# Designing a minibinder against anaphase-promoting complex subunit 10

The target is anaphase-promoting complex subunit 10 from Pancrustacea, possibly a single domain of it.

Target sequence: MSNKTGEIDPIQKELAGRVREVGNHAIWSLSSCKPGFGVDQLRDDITETYWQSDGQLPHLVNIQFKRKTTICDICIYTDYKLDESYTPSRISIRAGTNFNDLQEIEVMDLNEPSGWVIIPIKDINDRPIRTFMIQIAVISNHQNGRDTHMRQINVYSPTQDILGPPASYIAGQFLTNEFLRYATVR

Starting binder: SMLARVKRLARAAHDDEKLQAMFLDYVKRQRADKDDLREVLAVLREMPGSRPEFIRRLEEVIGQ

Predicted starting complex, target first:
């Protein structure tokens, strides 16, 4: 079973300034966690730490923005060699305004992942989505494990005019200057 | 934190010359703290393999 996670490595995009990580603009909550293995471990940029659920499937990561936010990629770090039965095997991504109107937008099957799982987030026209809320649901784990580990979650927004005219007018000044710097550096 | 982010990005670039060049440009643009970059050097030296040009270039950034 092939697991195609999609596009160019988000690390390249981030280093080039094409995307920005926007998870700090959101309120994060989990369906469960063991004390000391929660949101801080998902967001500390350290792949040696992890969130560990402490409950029943599905395990949920809820990401709620104060403003409608354009999302182009969600990247999850998971390590089957270390996490074994805690490694997610099926993940559902939902988006909406709040908990009551979430719609499934992507389902991923993971086969012994080792590193960054890159999940492109696109609407029916292949454009990034604009949403208030993302939910990441672990539907199952490898080896029928009950609880799950994830070591980092990054949420990426594009840095250029995908945000729309009013936001892009102000951001366009910054994006234009940043873009010119990248375009002239060889 | 910025330190954790630059460590993560440096690890991602450790054996890829294109990412190494992009990382060096990135840390200059971000005006990364020299003490943070010294910690990045320590991480890169502990990793398996050899990356002498990447280390040398990063040392140059820190020294200037």
């Amino acid at each position: 079973m092939s697991n195609k996670t999609g596009e160019i490595d988000p690390i390249q995009k981030e280093l080039a300034g094409r995307v920005r990580e926007v998870g700090n603009h959101a309120i994060w909550s989990l369906s469960s966690c063991k004390p000391g293995f929660g949101v801080d471990q998902l967001r500390d940029d350290i792949t040696e730490t992890y969130w560990q659920s402490d409950g029943q499937l599905p395990h949920l990561v809820n990401i709620q923005f104060k403003r409608k936010t354009t999302i182009c990629d969600i990247c999850i770090y998971t390590d089957y060699k270390l996490d074994e039965s805690y490694t997610p095997s099926r993940i559902s991504i939902r988006a909406g305004t709040n908990f009551n109107d979430l719609q499934e937008i992507e389902v991923m099957d993971l086969n012994e992942p080792s590193g960054w799982v890159i999940i492109p987030i696109k609407d029916i026209n292949d454009r990034p989505i604009r949403t208030f809320m993302i939910q990441i649901a672990v539907i199952s784990n490898h080896q029928n494990g009950r609880d799950t580990h994830m070591r980092q979650i990054n949420v990426y927004s594009p840095t250029q005019d995908i945000l729309g005219p009013p936001a892009s007018y102000i951001a366009g000044q910054f994006l234009t200057n940043e873009f010119l710097r990248y375009a002239t550096v060889r | 934190s910025m330190l954790a982010r630059v460590k993560r990005l440096a690890r991602a670039a450790h054996d890829d010359e294109k990412l190494q060049a992009m990382f060096l440009d990135y840390v200059k643009r971000q005006r990364a703290d020299k003490d943070d970059l010294r910690e990045v050097l320590a991480v890169l030296r502990e990793m398996p393999g050899s990356r002498p040009e990447f280390i040398r270039r990063l040392e140059e950034v820190i020294g200037q």

Every structure and binding effect described here is predicted by computation, not measured.

## Helices 1 and 2 and the binder's loops

Binder Arg29, in helix 2, hydrogen-bonds to the backbone of target Leu15. What does R29M do?

Predicted affinity rises, making this the best design so far. Met29 has no steady target contact, so the contacts do not explain the gain.

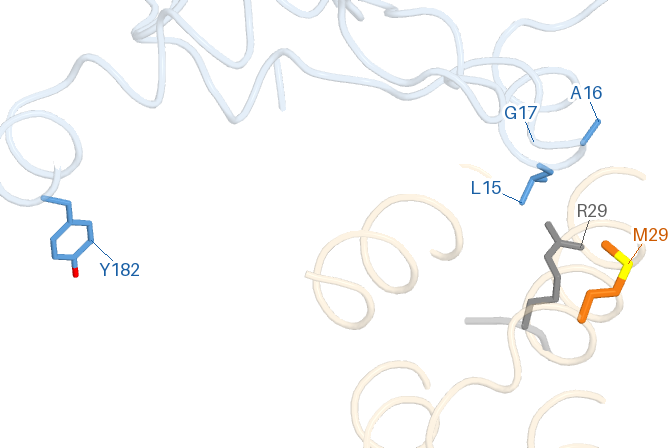
R29M near target Leu15, Ala16 and Tyr182, with the old side chain gray, the new one orange and target residues blue. Dashes in these pictures mark polar contacts in a single prediction; the discussion ignores those that don't recur across predictions.

In helix 1, binder Arg8 forms a salt bridge with target Glu14 and rests against Glu21 and Asp45. How does R8Y fare?

Predicted affinity falls, and Arg8 stays. In a shifted pose, Tyr8 touches target Ile11, Asp45 and Trp116, while binder Arg5 pairs with Glu14 and Asp45. A neutral ring probably suits this acidic patch less well than arginine.

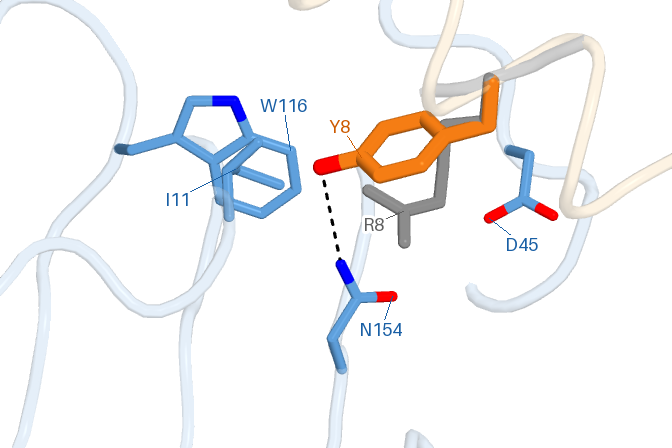
R8Y near target Ile11, Asp45 and Trp116, with the old binder overlaid on the new pose.

Binder Lys18, in helix 2, lies against target Gln12, while the binder's loop residue Arg51 has no lasting contact. What follows from K18E with R51S?

The pair lowers predicted affinity and is dropped. Glu18 hydrogen-bonds to target Gln12, Ser51 stays unengaged, and the pose shifts, separating binder Arg8 from target Glu21. Neither mutation can be blamed alone.

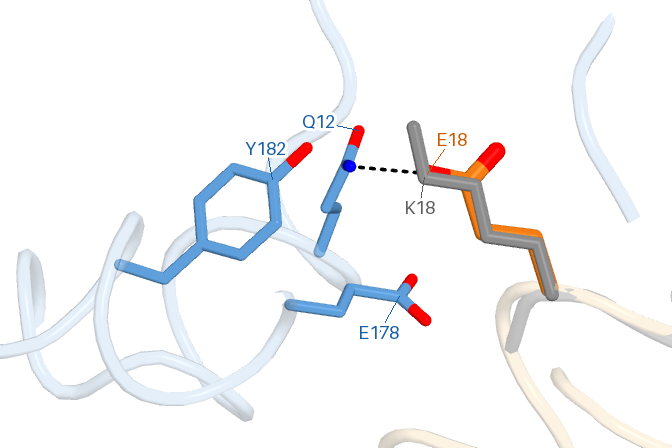
K18E near target Gln12, Glu178 and Tyr182, with the old binder overlaid on the new pose.

Binder Ala4, in helix 1, has no regular partner on the target. What happens with A4R?

Predicted affinity rises, and A4R is carried forward. Arg4 forms a salt bridge with target Asp45 and hydrogen-bonds to Asn24 and the Arg43 backbone. As the pose shifts, binder Arg8 replaces Arg11 in pairing with Asp45. The long, positive side chain apparently gains enough to offset the nearby like charge of target Arg43.

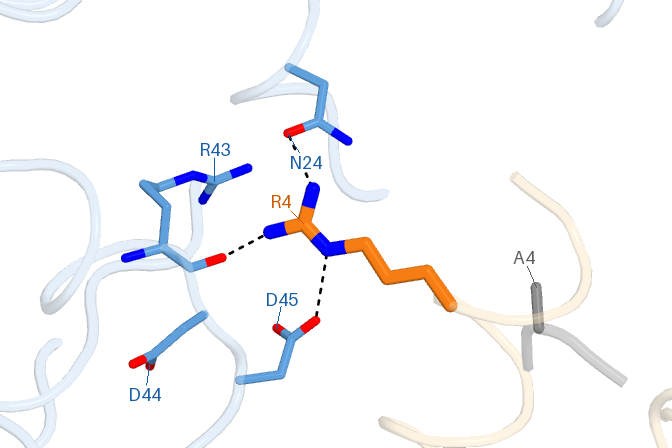
A4R beside target Asn24, Arg43, Asp44 and Asp45.

Asp33 sits in a binder loop without steady target contact. Does D33E matter?

Predicted affinity falls sharply, so Asp33 stays. The binder can no longer be placed reliably. Contacts do not explain this, though the longer side chain might disturb the loop.

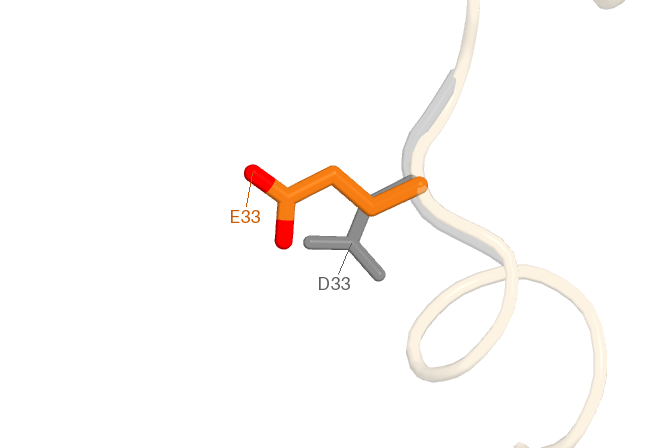
D33E overlaid on the earlier pose, with no target residue close enough to draw.

## Around target Leu15

Binder Phe23, in helix 2, presses against target Leu15. What is the effect of F23A?

There is a large fall in predicted affinity, and Phe23 is kept. No dependable pose emerges. Alanine is probably too small to cover the target leucine or support neighboring binder side chains.

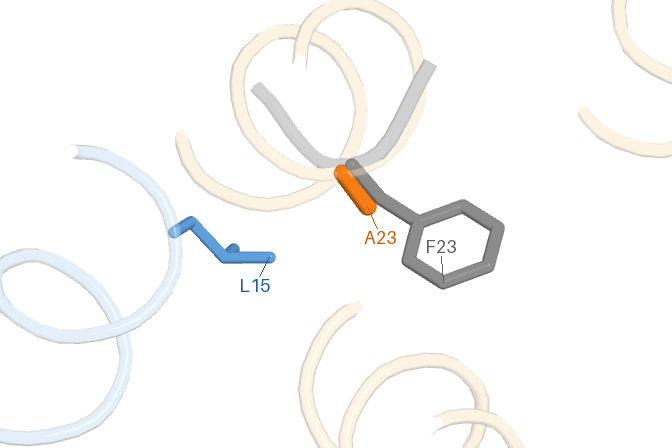
F23A overlaid on the earlier pose beside target Leu15.

One turn along, binder Tyr26 also leans on target Leu15. How does Y26V compare?

This design is set aside because predicted affinity falls steeply. The binder shifts, bringing Val26 against target Ile170 and breaking the salt bridge from binder Arg4 to target Asp45. Short, branched valine likely cannot replace the ring against Leu15.

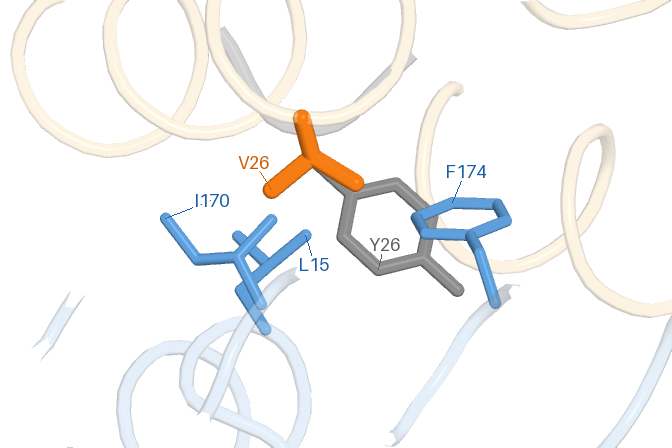
Y26V near target Leu15, Ile170 and Phe174, with the old binder overlaid on the new pose.

Binder Met29 makes no persistent target contact. What does M29W bring?

It brings a fall in predicted affinity and is not kept. Trp29 meets target Phe179 in a shifted pose that puts binder Asp16 near target Asp9. Repulsion between those acids may outweigh the aromatic contact.

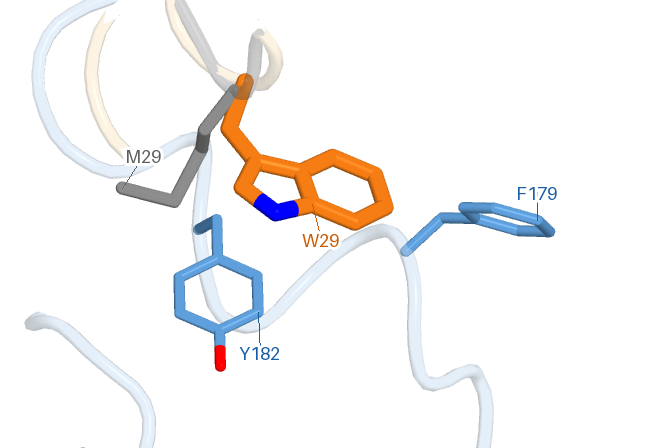
M29W near target Phe179 and Tyr182, with the old binder overlaid on the new pose.

Binder Arg5, in helix 1, only grazes target Glu14, and binder Met29 remains unengaged. What do R5T and M29R do together?

Predicted affinity rises, and both enter the best design so far. Thr5 still just brushes Glu14, Arg29 regains its hydrogen bond to the target Leu15 backbone, and binder Arg4 settles against target Asn24. Methionine earlier outranked arginine at position 29, but in a different background, so neither mutation can take sole credit.

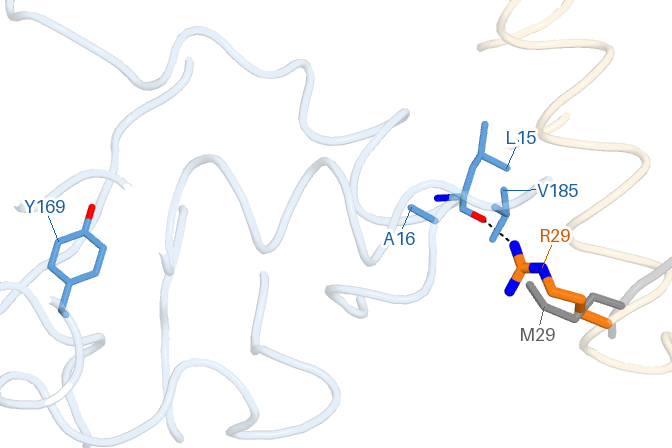
M29R near target Leu15, Ala16, Tyr169 and Val185.

Binder Leu9, in helix 1, nestles among target Ile11, Glu14 and Leu15. What comes of L9R?

Predicted affinity falls a long way, and Leu9 remains. The variant has no well-defined pose, plausibly because burying a charge against Ile11 and Leu15 is costly.

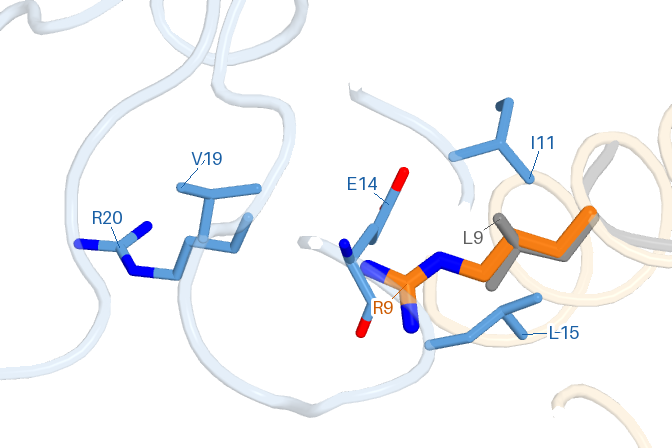
L9R overlaid on the earlier pose near target Ile11, Glu14 and Leu15.

## The contact face and its surroundings

Neighboring binder Ala10 lacks a steady target contact. What does A10G change?

Predicted affinity is about level, so Ala10 stays. Gly10 likewise has no partner, and the salt bridge between binder Arg8 and target Asp45 disappears without evident cost.

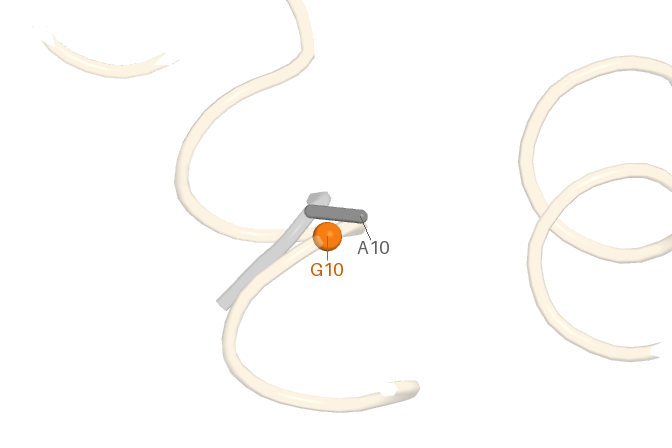
A10G, with no target residue close enough to draw.

Binder Arg57, in helix 4, does not consistently touch the target. How does R57Q turn out?

It leaves predicted affinity essentially unchanged and is not adopted. Gln57 also stays off the interface, which probably explains the tolerance, although binder Arg8 again loses its bridge to target Asp45.

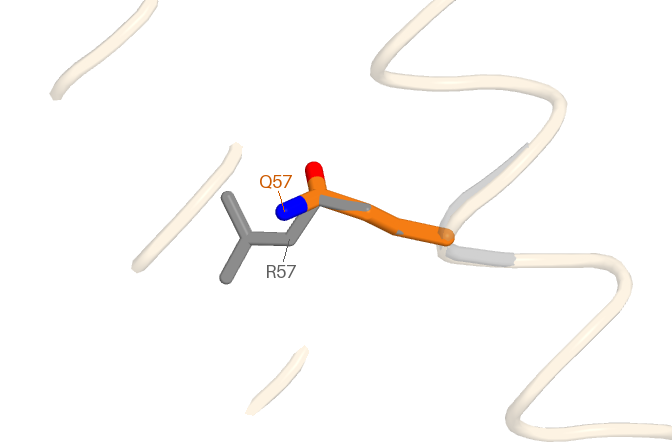
R57Q, with the old binder overlaid on the new pose and no target residue nearby.

Binder Phe23 contacts target Leu15, whereas binder Glu59, in helix 4, has no stable contact. What about F23W with E59Q?

Predicted affinity holds steady, and neither is carried forward. Trp23 still covers Leu15, Gln59 remains unengaged, and binder Arg4 loses its packing against target Asn24. Considered alongside F23A, this suggests that position 23 needs bulk, which either ring supplies.

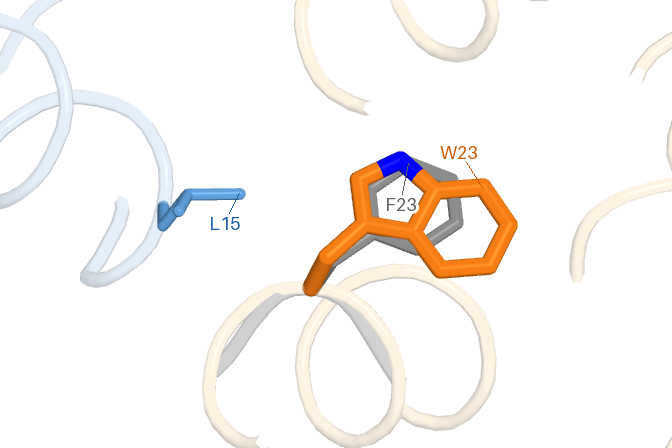
F23W beside target Leu15.

In helix 2, binder Lys18 now only skims target Gln12, while binder Met22 rests on Gln12 and Leu15. What results from K18I with M22L?

Together they make predicted affinity fall, and both are discarded. Ile18 has no steady contact, Leu22 keeps methionine's partners, and binder Leu19 loses touch with target Leu15. Altered packing may be responsible, but the mutations' effects cannot be separated.

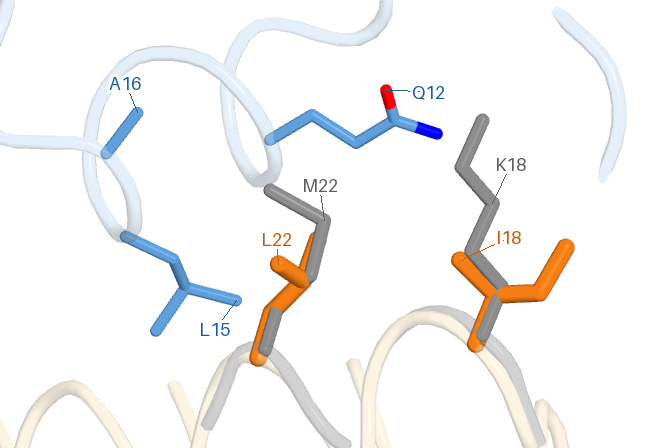
M22L and K18I near target Gln12, Leu15 and Ala16.

Binder Gln30, in helix 2, has no lasting target partner. Does Q30N make a difference?

Predicted affinity hardly moves, and Gln30 is retained. Asn30 finds no partner either, so length seems unimportant here, although binder Arg4 no longer nestles against target Asn24.

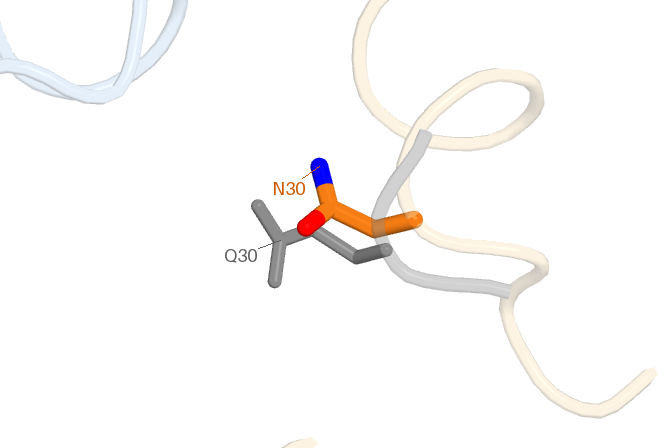
Q30N, with no target residue close enough to draw.

Binder Arg8 now forms salt bridges with target Glu14 and Asp45 and touches Glu21. What does R8M do?

Predicted affinity falls heavily, so Arg8 stays. The bound arrangement becomes uncertain. Methionine is long but neutral, and together with R8Y this suggests that the position depends on positive charge.

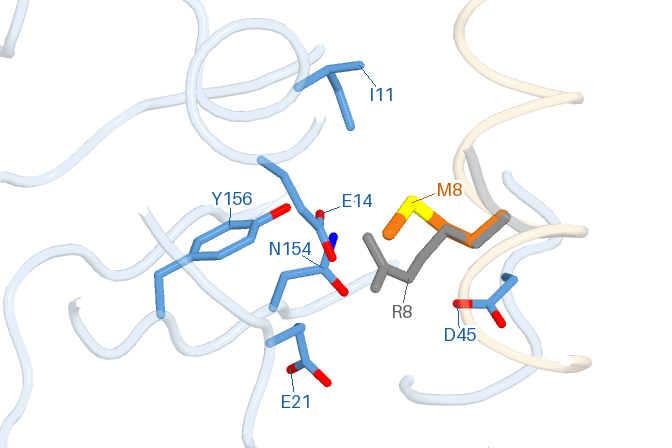
R8M overlaid on the earlier pose near target Glu14, Glu21 and Asp45.

The binder's loop residues Asp15 and Ser50 both lack steady target contacts. How does D15N with S50D fare?

With little change in predicted affinity, the best design so far stands. Binder Arg4 loses its packing on target Asn24, but neither new residue engages the target, which probably explains why these charge changes are tolerated.

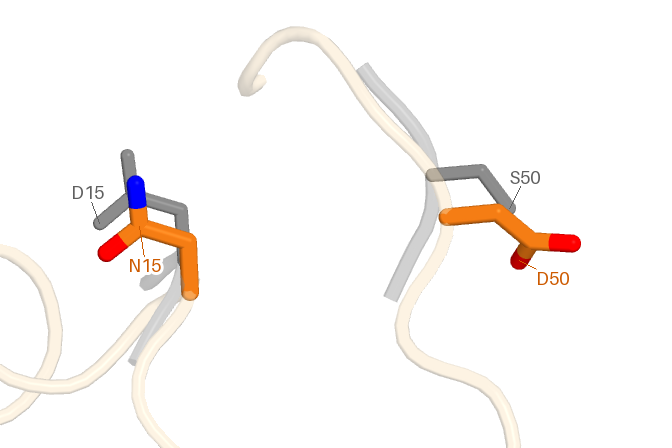
D15N and S50D, with no target residue close enough to draw.

## The whole interface

The best design overall differs from the start by A4R and R5T, with position 29 back to arginine. Its predicted affinity is far higher, and its interface is modelled with confidence.

Final binder: SMLRTVKRLARAAHDDEKLQAMFLDYVKRQRADKDDLREVLAVLREMPGSRPEFIRRLEEVIGQ

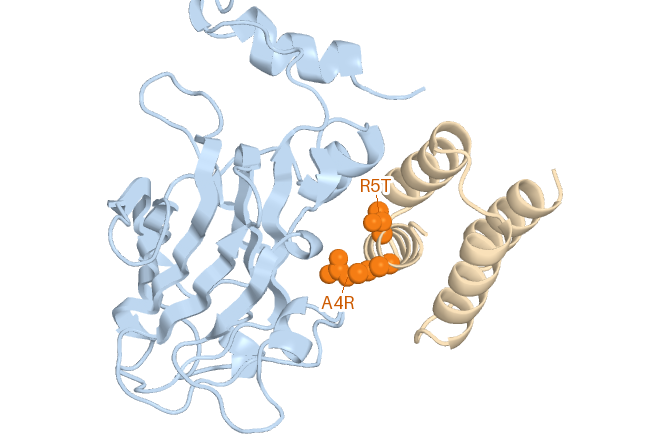
The final complex, with the target pale blue, the binder pale orange and side chains that differ from the start as orange spheres.

The predictions favor arginines at binder positions 4 and 8, facing the acidic patch of target Glu14, Glu21 and Asp45. They also favor a largely hydrophobic surface around target Ile11, Gln12 and Leu15, formed by binder Leu9, Ala12, Leu19 and Met22 with aromatic rings at 23 and 26. Binder Arg29 adds a hydrogen bond to the target backbone but appears dispensable.

In the binder, the predictions argue against neutralizing position 8, putting arginine at 9, shrinking the rings at 23 or 26, or placing tryptophan at 29. They also favor keeping Asp33: several positions outside the interface tolerate mutation, but even glutamate there carries a large predicted cost.